# Designing a minibinder for coatomer subunit epsilon

The target is coatomer subunit epsilon from rosids.

Target sequence: MAGIPDHLFNLRNNFYLGSYQAAINNSDLPNLSPDDAVERDCLVYRSYIALGSYQLVINEIDSSAATPLQAVKLLALYLSNPHDKESTISSLKEWLADPAIGNNPILRLIAGIIFTHEEDYNEALKHTNAGGTMELCVFPFVFIFFTSHPCLYFFFIRNF

Starting binder sequence: SPEERINKLLEVYVNIIVMEYEMSGNLSPEIREEMVEALEFFKARMPPDYQAKVQKYIERIRQ

The predicted pose of the binder on its target:
């Protein structure tokens, strides 16, 4: 047992088990480091996205937010307007090409999600496979792929 | 081909599950087993070459 508390343990567990409302309800966490606070906010807003609350996410994340949060906003924008997504995809490509931010793990995760939704699997693999070996994982991507069938999402994750 | 597209999609799913594991801190055994169950599901539907890679991820997560 390490002596260092993981302040995000319950929040992560709720999020990754798909208990999104519970993740949101238990997000008032004290004494977080700046990095943990960004992670907390990302998990909370990704929980809102999983519940379909895209406009809330778009409205609450402003232009001053950290890069990971800007990436989460981009996913909300993409999902909220499936008929006018060219601007969002153009922004995504521009950000991925920027060496200052393009390697951000949340941005790369969002790229994997959006490009898979676009059925551009080569681009999705490119950004989820850093240097030929990738050591990252995501539950929200599977949820978003089955957003119109939430019951099937839970069945695929838990029962397949 | 349709088969190639399905295989690439499954590879993306595996990569994304692994991305979430690596990005997340100390996860409960329950969450790690849910991730392993998802990886087992995708592994069973993939070509043999890729199955060995997925098996290594499964073993790492179970530790």
């Amino acid at each position: 047992m390490a002596g260092i508390p993981d302040h995000l343990f319950n929040l992560r567990n709720n999020f990754y088990l798909g208990s999104y409302q519970a993740a949101i309800n238990n997000s008032d966490l004290p004494n977080l480091s700046p990095d943990d606070a960004v992670e907390r906010d990302c998990l909370v807003y990704r929980s809102y996205i999983a519940l379909g609350s895209y406009q809330l996410v778009i409205n609450e994340i402003d232009s001053s937010a950290a890069t990971p949060l800007q990436a989460v906003k981009l996913l909300a924008l993409y999902l909220s307007n499936p008929h006018d997504k060219e601007s969002t995809i153009s922004s995504l490509k521009e950000w991925l090409a920027d060496p200052a931010i393009g390697n951000n793990p949340i941005l790369r995760l969002i790229a994997g999600i959006i490009f898979t939704h676009e059925e551009d699997y080569n681009e999705a693999l490119k950004h989820t496979n850093a240097g030929g070996t990738m050591e990252l994982c995501v539950f929200p991507f599977v949820f978003i792929f089955f957003t119109s069938h939430p019951c099937l999402y839970f069945f695929f994750i838990r029962n397949f | 081909s349709p088969e190639e597209r399905i295989n690439k999609l499954l590879e993306v799913y595996v990569n994304i599950i692994v991305m979430e594991y690596e990005m997340s801190g100390n996860l409960s055994p329950e969450i790690r087993e849910e991730m392993v169950e998802a990886l087992e599901f995708f592994k069973a539907r993939m070509p043999p070459d890729y199955q060995a890679k997925v098996q290594k991820y499964i073993e790492r997560i179970r530790q």

Every structure and binding outcome described here comes from computation rather than experiment.

## Helix 1 and the loop that follows it

Problem 1. How does the starting binder respond to L9K and E22R in helix 1, with L27V in the following loop?

Solution. Predicted binding is stronger, so this design becomes the template, the running best on which new mutations are made. R22 reaches target G132 and T133, whereas E22 had no steady partner. K9 still meets target Y121, and V27 still meets target R12 and Y16. Arginine's reach may help, but the pose shifts and polar contacts are lost elsewhere, leaving the cause uncertain.

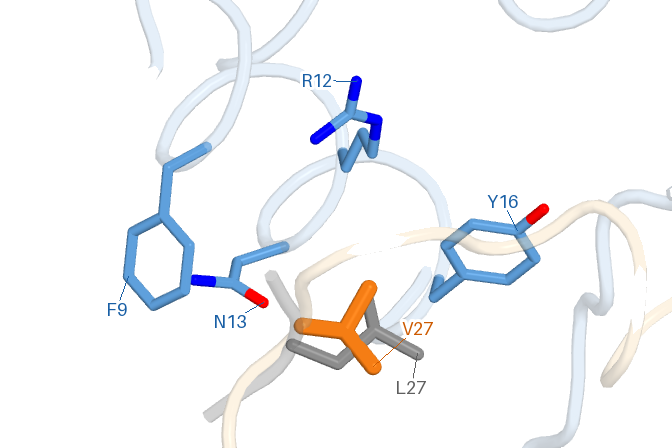
L27V near target F9, R12, N13 and Y16, with the old side chain gray, the new one orange and target residues blue. Each close-up shows one of several predicted models, with close polar atoms joined by dashes; the text follows the consensus of the predictions, so the two can differ.

Problem 2. What does M23I, at the end of helix 1, do alone?

Solution. The mutation is computed to be favorable and is kept. I23 retains methionine's contacts with target P105 and I106 and adds target L109. A compact, branched side chain plausibly fits this nonpolar patch better than a long, flexible one.

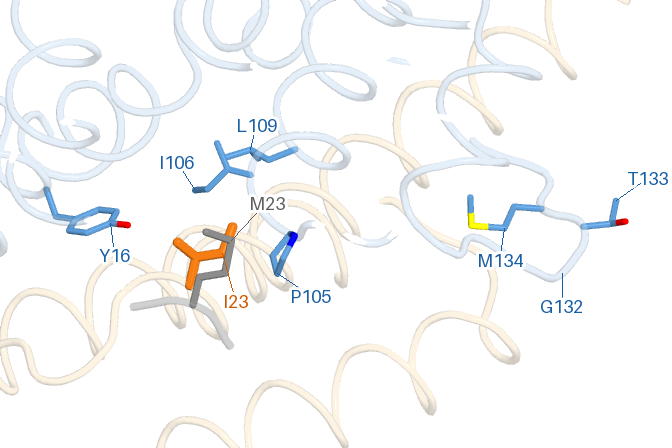
M23I beside target P105, I106 and L109.

Problem 3. What follows from N15H in helix 1, with S24Y and P47R in the loops?

Solution. The design underperforms badly in silico and is dropped; it cannot be placed reliably on the target. In the template, N15 hydrogen-bonds to target T128 and S24 lies against target Y16. Rings may crowd these sites, although P47R could also disturb the binder's own shape.

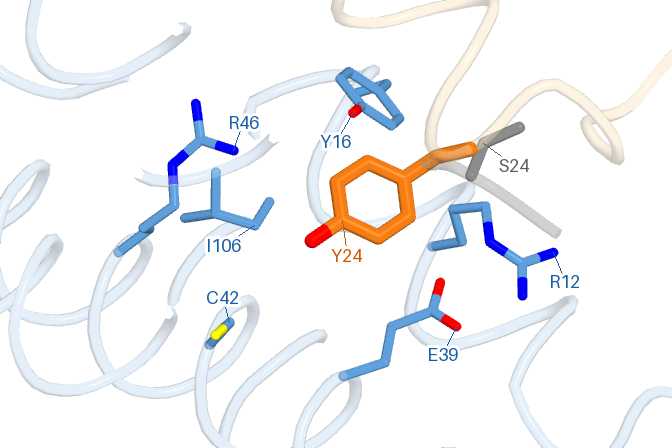
S24Y with target R12, Y16, E39 and R46.

Problem 4. How does helix 1 take K9Y, L10I, N15W and I16Q?

Solution. Predicted binding is far weaker, with no trustworthy pose, and the template stands. Tryptophan puts a large ring where N15 bonded to target T128, while glutamine puts a polar group where I16 rested against target G112. Either could spoil a close fit, but neither is tested alone.

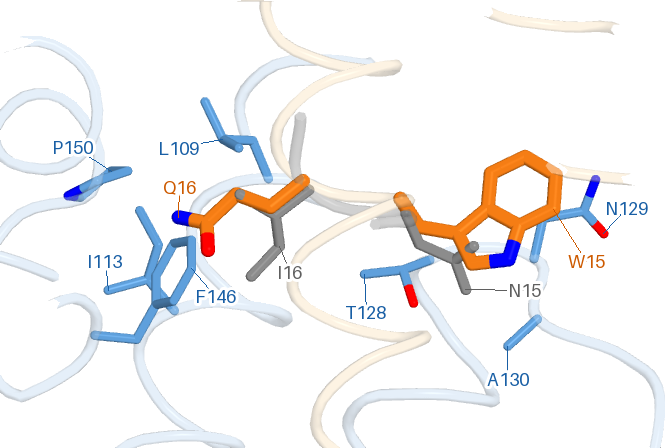
I16Q and N15W laid onto the template's pose, near target L109, I113, T128 and N129.

Problem 5. What is the effect of R5K in helix 1, plus S24A, S28M and M46L in the loops?

Solution. The set is expected to help, and all four carry forward. K5 preserves the salt bridge to target E119 and the contact with target Y121. A24 stays against target Y16 and adds target P140. M28 keeps a backbone hydrogen bond to target N13 and now also leans on that residue. Position 46 has no steady partner before or after, so extra packing at 24 and 28 is a reasonable explanation.

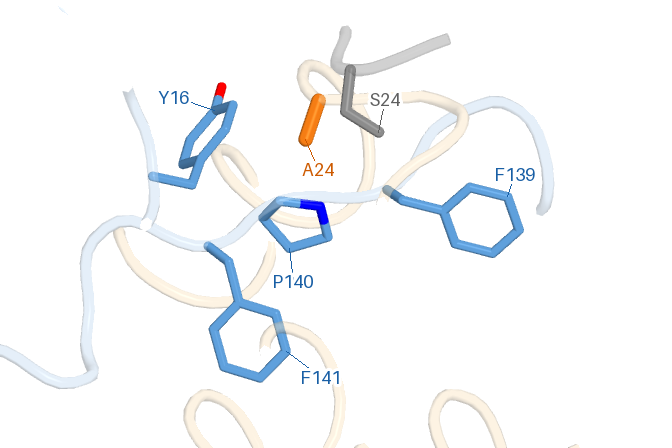
S24A beside target Y16, F139, P140 and F141.

## The loop and its flanking helices

Problem 6. What happens with G25L and V27M in the loop, and R32M and M35K in helix 2?

Solution. The combination is computed to be very unfavorable and is set aside, having no dependable pose. M35 lay against target P140 and F141, a nonpolar surface ill suited to lysine's charge. Replacing G25 may also strain the loop that holds V27 against target R12, since glycine permits turns that leucine resists.

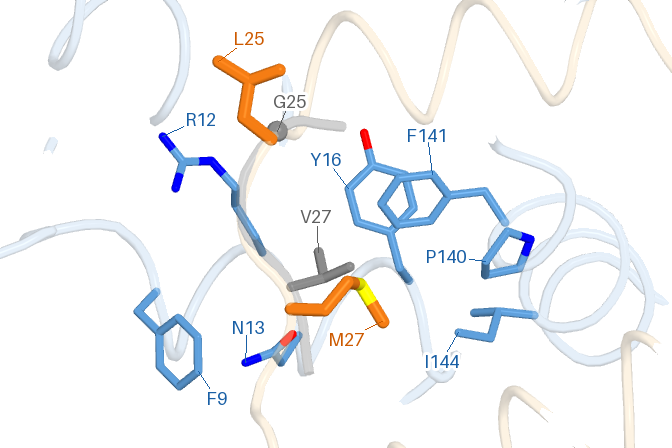
V27M and G25L with target F9, R12, N13 and Y16.

Problem 7. How do M19A, E20M and Y21I in helix 1 fare alongside A38M in helix 2?

Solution. They are expected to hurt greatly and are not kept. No convincing complex forms. In the template, M19 spans target R108, L109 and T128; E20 forms a salt bridge with target R46 and a hydrogen bond with target Y16; and Y21 meets target F139 and P140. Removing reach, charge and a ring together probably strips away too much.

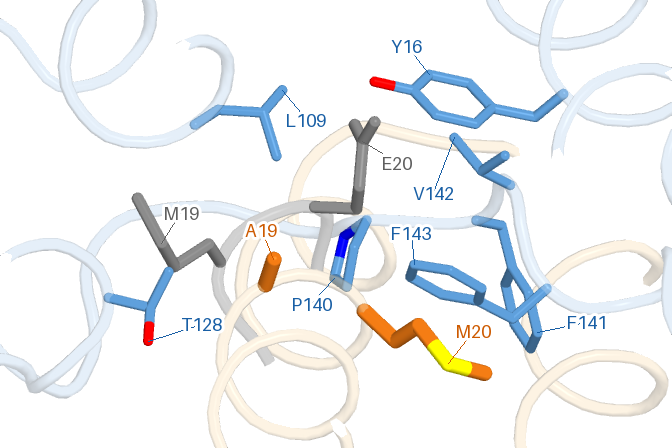
E20M and M19A laid onto the template's pose, near target Y16, L109, T128 and V142.

Problem 8. What comes of I16V and I17L in helix 1, with A24I and V27A in the loop?

Solution. This design falls far below the template in silico and is discarded, its placement unresolved. I16 and I17 only grazed the target. Isoleucine may be too bulky where A24 met target Y16, and alanine offers target R12 less surface than V27 did.

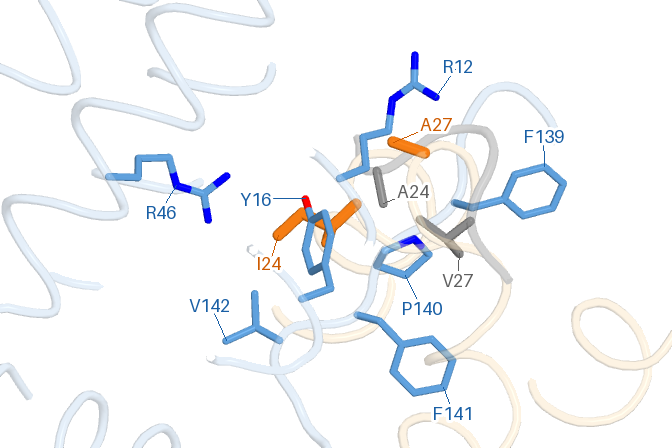
A24I and V27A laid onto the template's pose, near target R12, Y16 and P140.

Problem 9. What if I17V in helix 1 accompanies R22E, I23M and A24S, which restore starting residues where the helix meets the loop?

Solution. Predicted binding is weaker, so the template stays. E22 loses arginine's contacts with target V138 and F139. S24 keeps target Y16 but loses target P140 and the backbone bond to target R12. M23 touches the same residues as I23, though the earlier single mutation suggests that it contributes to the decline.

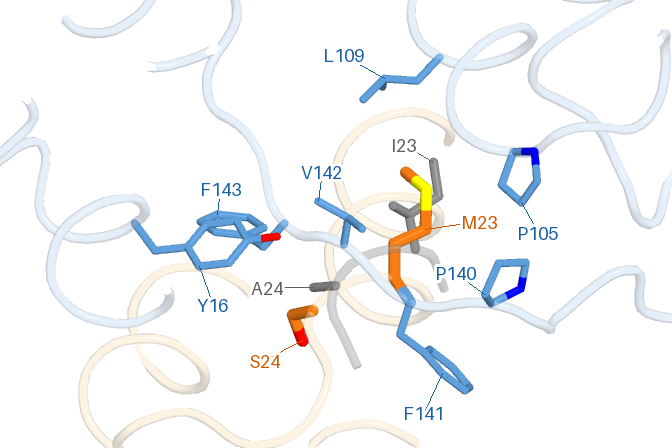
I23M and A24S beside target Y16, P105, L109 and P140.

## Helix 3 and the length of helix 1

Problem 10. What does K56G do in helix 3?

Solution. Predicted binding is essentially unchanged, and the template keeps K56. The pose shifts, but neither lysine nor glycine has a lasting target contact, which fits a neutral result.

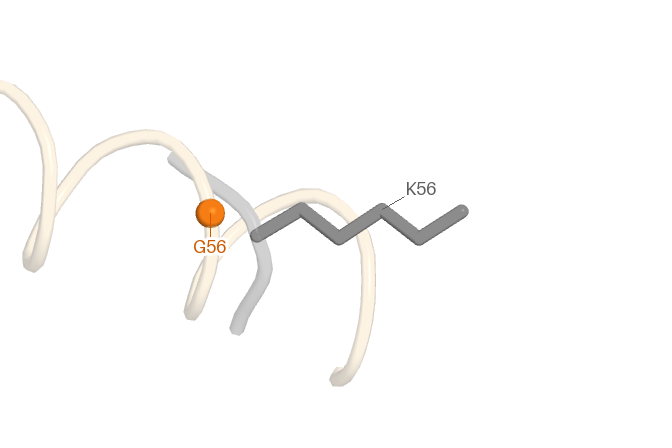
K56G, with no target residue close enough to be drawn.

Problem 11. How do K5M and I23D, at opposite ends of helix 1, affect the design?

Solution. The pair is computed to be strongly unfavorable and is rejected, with no reliable pose found. Methionine cannot replace the salt bridge from K5 to target E119. Aspartate brings a charge to the nonpolar patch of target P105, I106 and L109, where shedding its water would probably be costly.

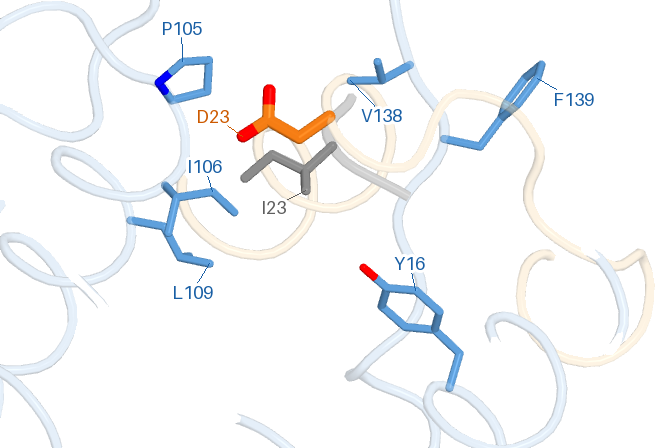
I23D laid onto the template's pose, beside target P105, I106 and L109.

Problem 12. What results when K8L, E11M and V12A in helix 1 join K56G in helix 3?

Solution. The design outperforms the template in silico and replaces it. L8 gives up a hydrogen bond to target N122 but touches target Y121 as well as L125. M11 keeps the contact with target L125, while A12 only brushes the target A124 and L125 surface that valine covered. In the shifted pose, I16 settles against target G112 and I113. A less charged face with a smaller residue at 12 may let the helix seat better.

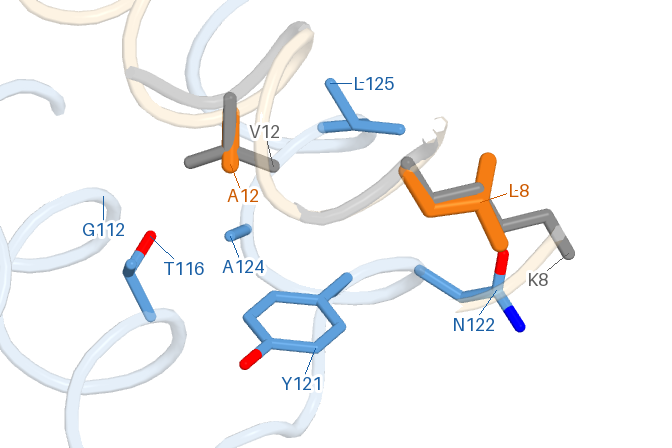
V12A and K8L near target Y121, N122, A124 and L125.

Problem 13. Where do K9T, N15F and M19H in helix 1, with E37F in helix 2, leave the binder?

Solution. Its predicted binding is much weaker, its position is uncertain, and the mutations are dropped. Phenylalanine cannot reproduce the side-chain hydrogen bonding of N15, whose partner is target T128. Histidine is stiffer and more polar than M19, which reached target R108, L109, T128, M134 and L136. Both are plausible causes.

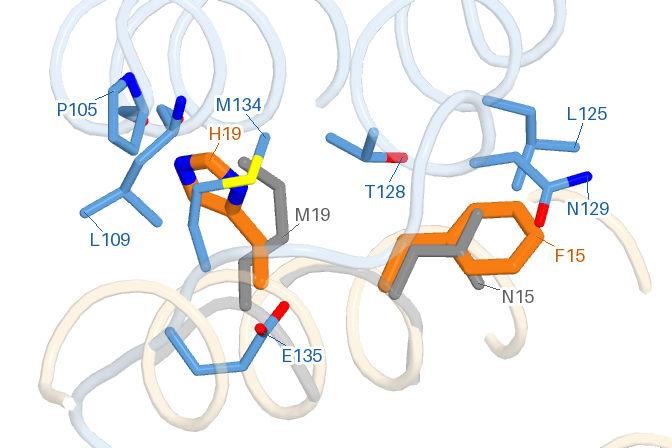
M19H and N15F laid onto the template's pose, near target L109, L125, T128 and M134.

## The middle and far end of helix 1

Problem 14. What is the combined effect of A12V, E20Q, R22E and I23M in helix 1?

Solution. These mutations are expected to hurt, and none is retained. Neutral Q20 loses the salt bridge to target R46 and meets target F143 instead. E22 loses target M134, and M23 loses target L109 and M134. V12 makes fuller contact than alanine, but that apparently does not offset the losses.

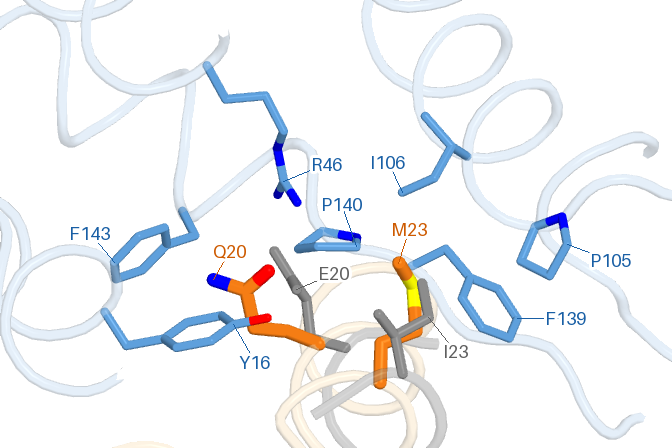
E20Q and I23M with target R46, P105, I106 and F143.

Problem 15. How does M19F in helix 1 perform with A24T in the loop?

Solution. The design underperforms by a wide margin in silico and is left behind. F19 keeps target L109 but trades target R108, T128, M134 and L136 for P105 and the stretch from C137 to P140. T24 adds a hydrogen bond to target Y16. Meanwhile, I16 leaves target G112 and E20 leaves target L109. The larger side chains seem to win their new contacts by displacing the helix.

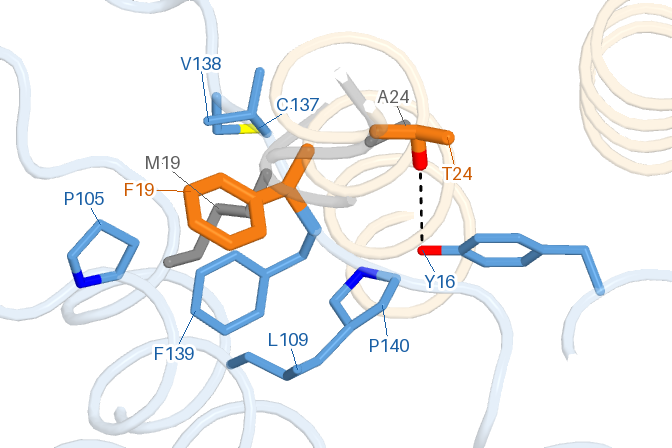
M19F and A24T beside target Y16, P105, L109 and F139.

Problem 16. What do Y13E in helix 1 and F42K in helix 2 change?

Solution. Predicted binding is stronger, and both enter the template. Y13 lay against target T116 and I157, whereas E13 only skims T116. Position 42 has no steady partner in either form. As the pose shifts, A12 gains firmer contact with target L125 and R22 loses target M134. These contacts do not clearly explain the gain.

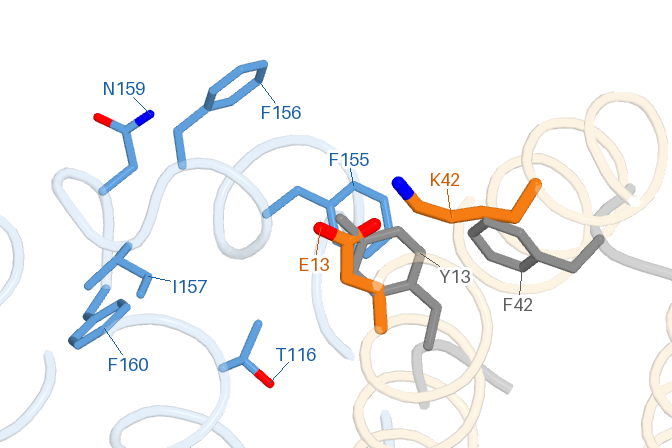
Y13E and F42K with target T116, F156, I157 and F160.

Problem 17. How does the template respond to I16K in helix 1, G25S and M28I in the loop, and Q63E at the C-terminus?

Solution. The changes are computed to be highly unfavorable and are not adopted; no credible pose emerges. Lysine would place a charge where I16 fits against target G112 and I113, a likely penalty. The loop mutations may also disturb the contacts that M28 makes with target F9 and N13.

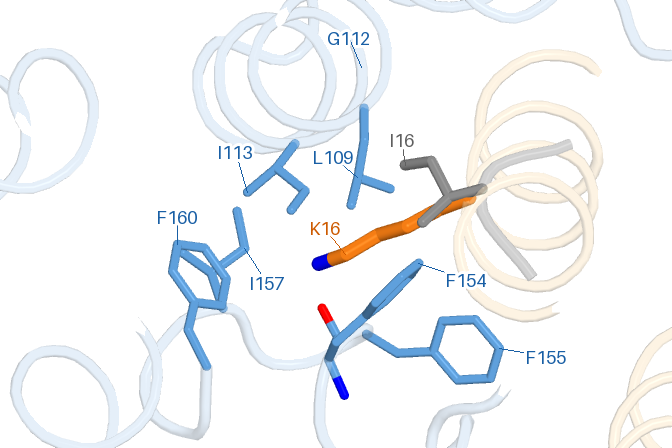
I16K laid onto the template's pose, near target L109, G112 and I113.

Problem 18. What about E20V and I23V in helix 1, A24I in the loop and Q63L at the C-terminus?

Solution. Together they are expected to hurt severely, leaving no well-defined complex, so the template holds. V20 cannot form a salt bridge with target R46, V23 offers less surface to target P105, I106 and L109, and I24 may crowd target Y16. Nonpolar character alone appears insufficient here.

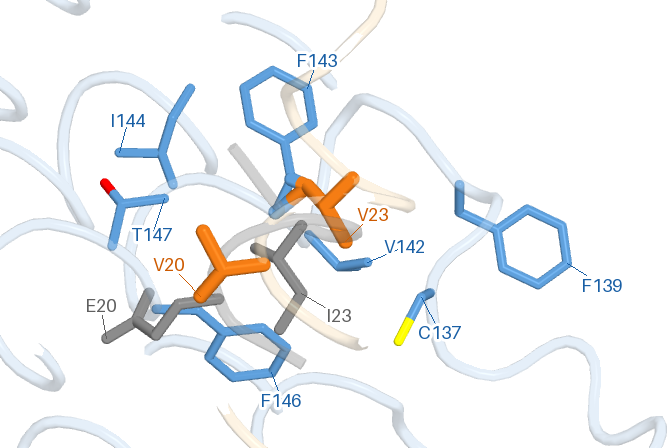
I23V and E20V with target F139, V142, F143 and T147.

Problem 19. What happens when R22E, I23M, A24S and V27L restore starting residues around the junction of helix 1 and the loop?

Solution. The design underperforms in silico and is not kept. E22 meets target M134, S24 adds a backbone bond to target R12, and L27 adds target Y16, while N26 loses its backbone bond to target R12. M23 keeps the same partners as I23. The contacts leave the decline unexplained, although it agrees with the earlier preference for isoleucine at 23.

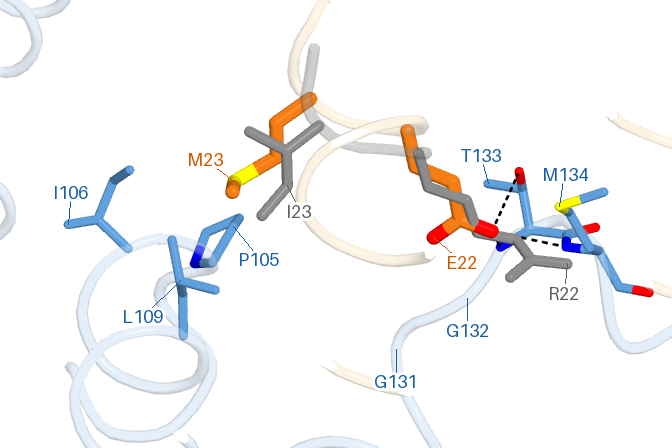
I23M and R22E near target P105, I106, L109 and M134.

## The whole interface

The best design overall comes from Problem 16. Its modelled interface is confident, and its predicted binding is far stronger than that of the starting binder.

Final sequence: SPEEKINLKLMAEVNIIVMEYRIAGNVMPEIREEMVEALEFKKARLPPDYQAKVQGYIERIRQ

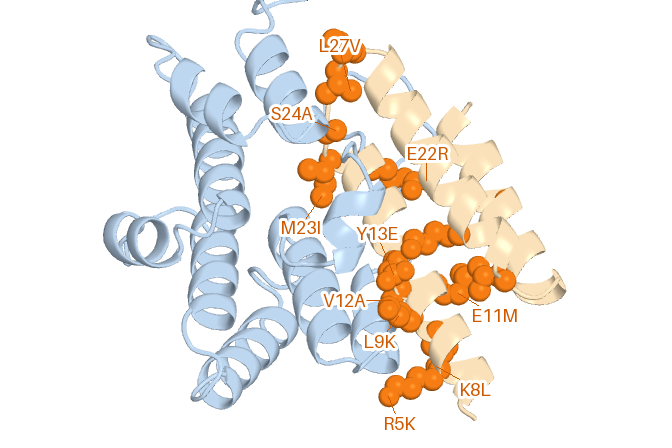
The final complex, with the target pale blue, the binder pale orange and side chains that differ from the start as orange spheres.

The predictions favor a largely nonpolar stripe along binder helix 1. L8 and a small A12 sit by target L125, I16 meets target G112 and I113, and flexible M19 spans target R108, L109 and T128. I23 covers target P105, I106 and L109. Only this isoleucine has a benefit shown in isolation; the other preferences are inferred from grouped mutations.

Around that stripe, the favored designs keep specific polar partners: a positive residue at 5 for target E119, asparagine at 15 for target T128, and glutamate at 20 for target R46. In the loop, they place a small A24 against target Y16, V27 against target R12, and M28 against target F9 and N13. I31 in helix 2 extends the contact to target L17.

The predictions argue against charged or polar residues at binder position 16, aspartate or methionine at 23, rings at 15 or 19, bulk at 24, and loss of the negative charge at 20. They favor side chains that match each site in size and chemistry, since added contacts alone do not ensure stronger predicted binding.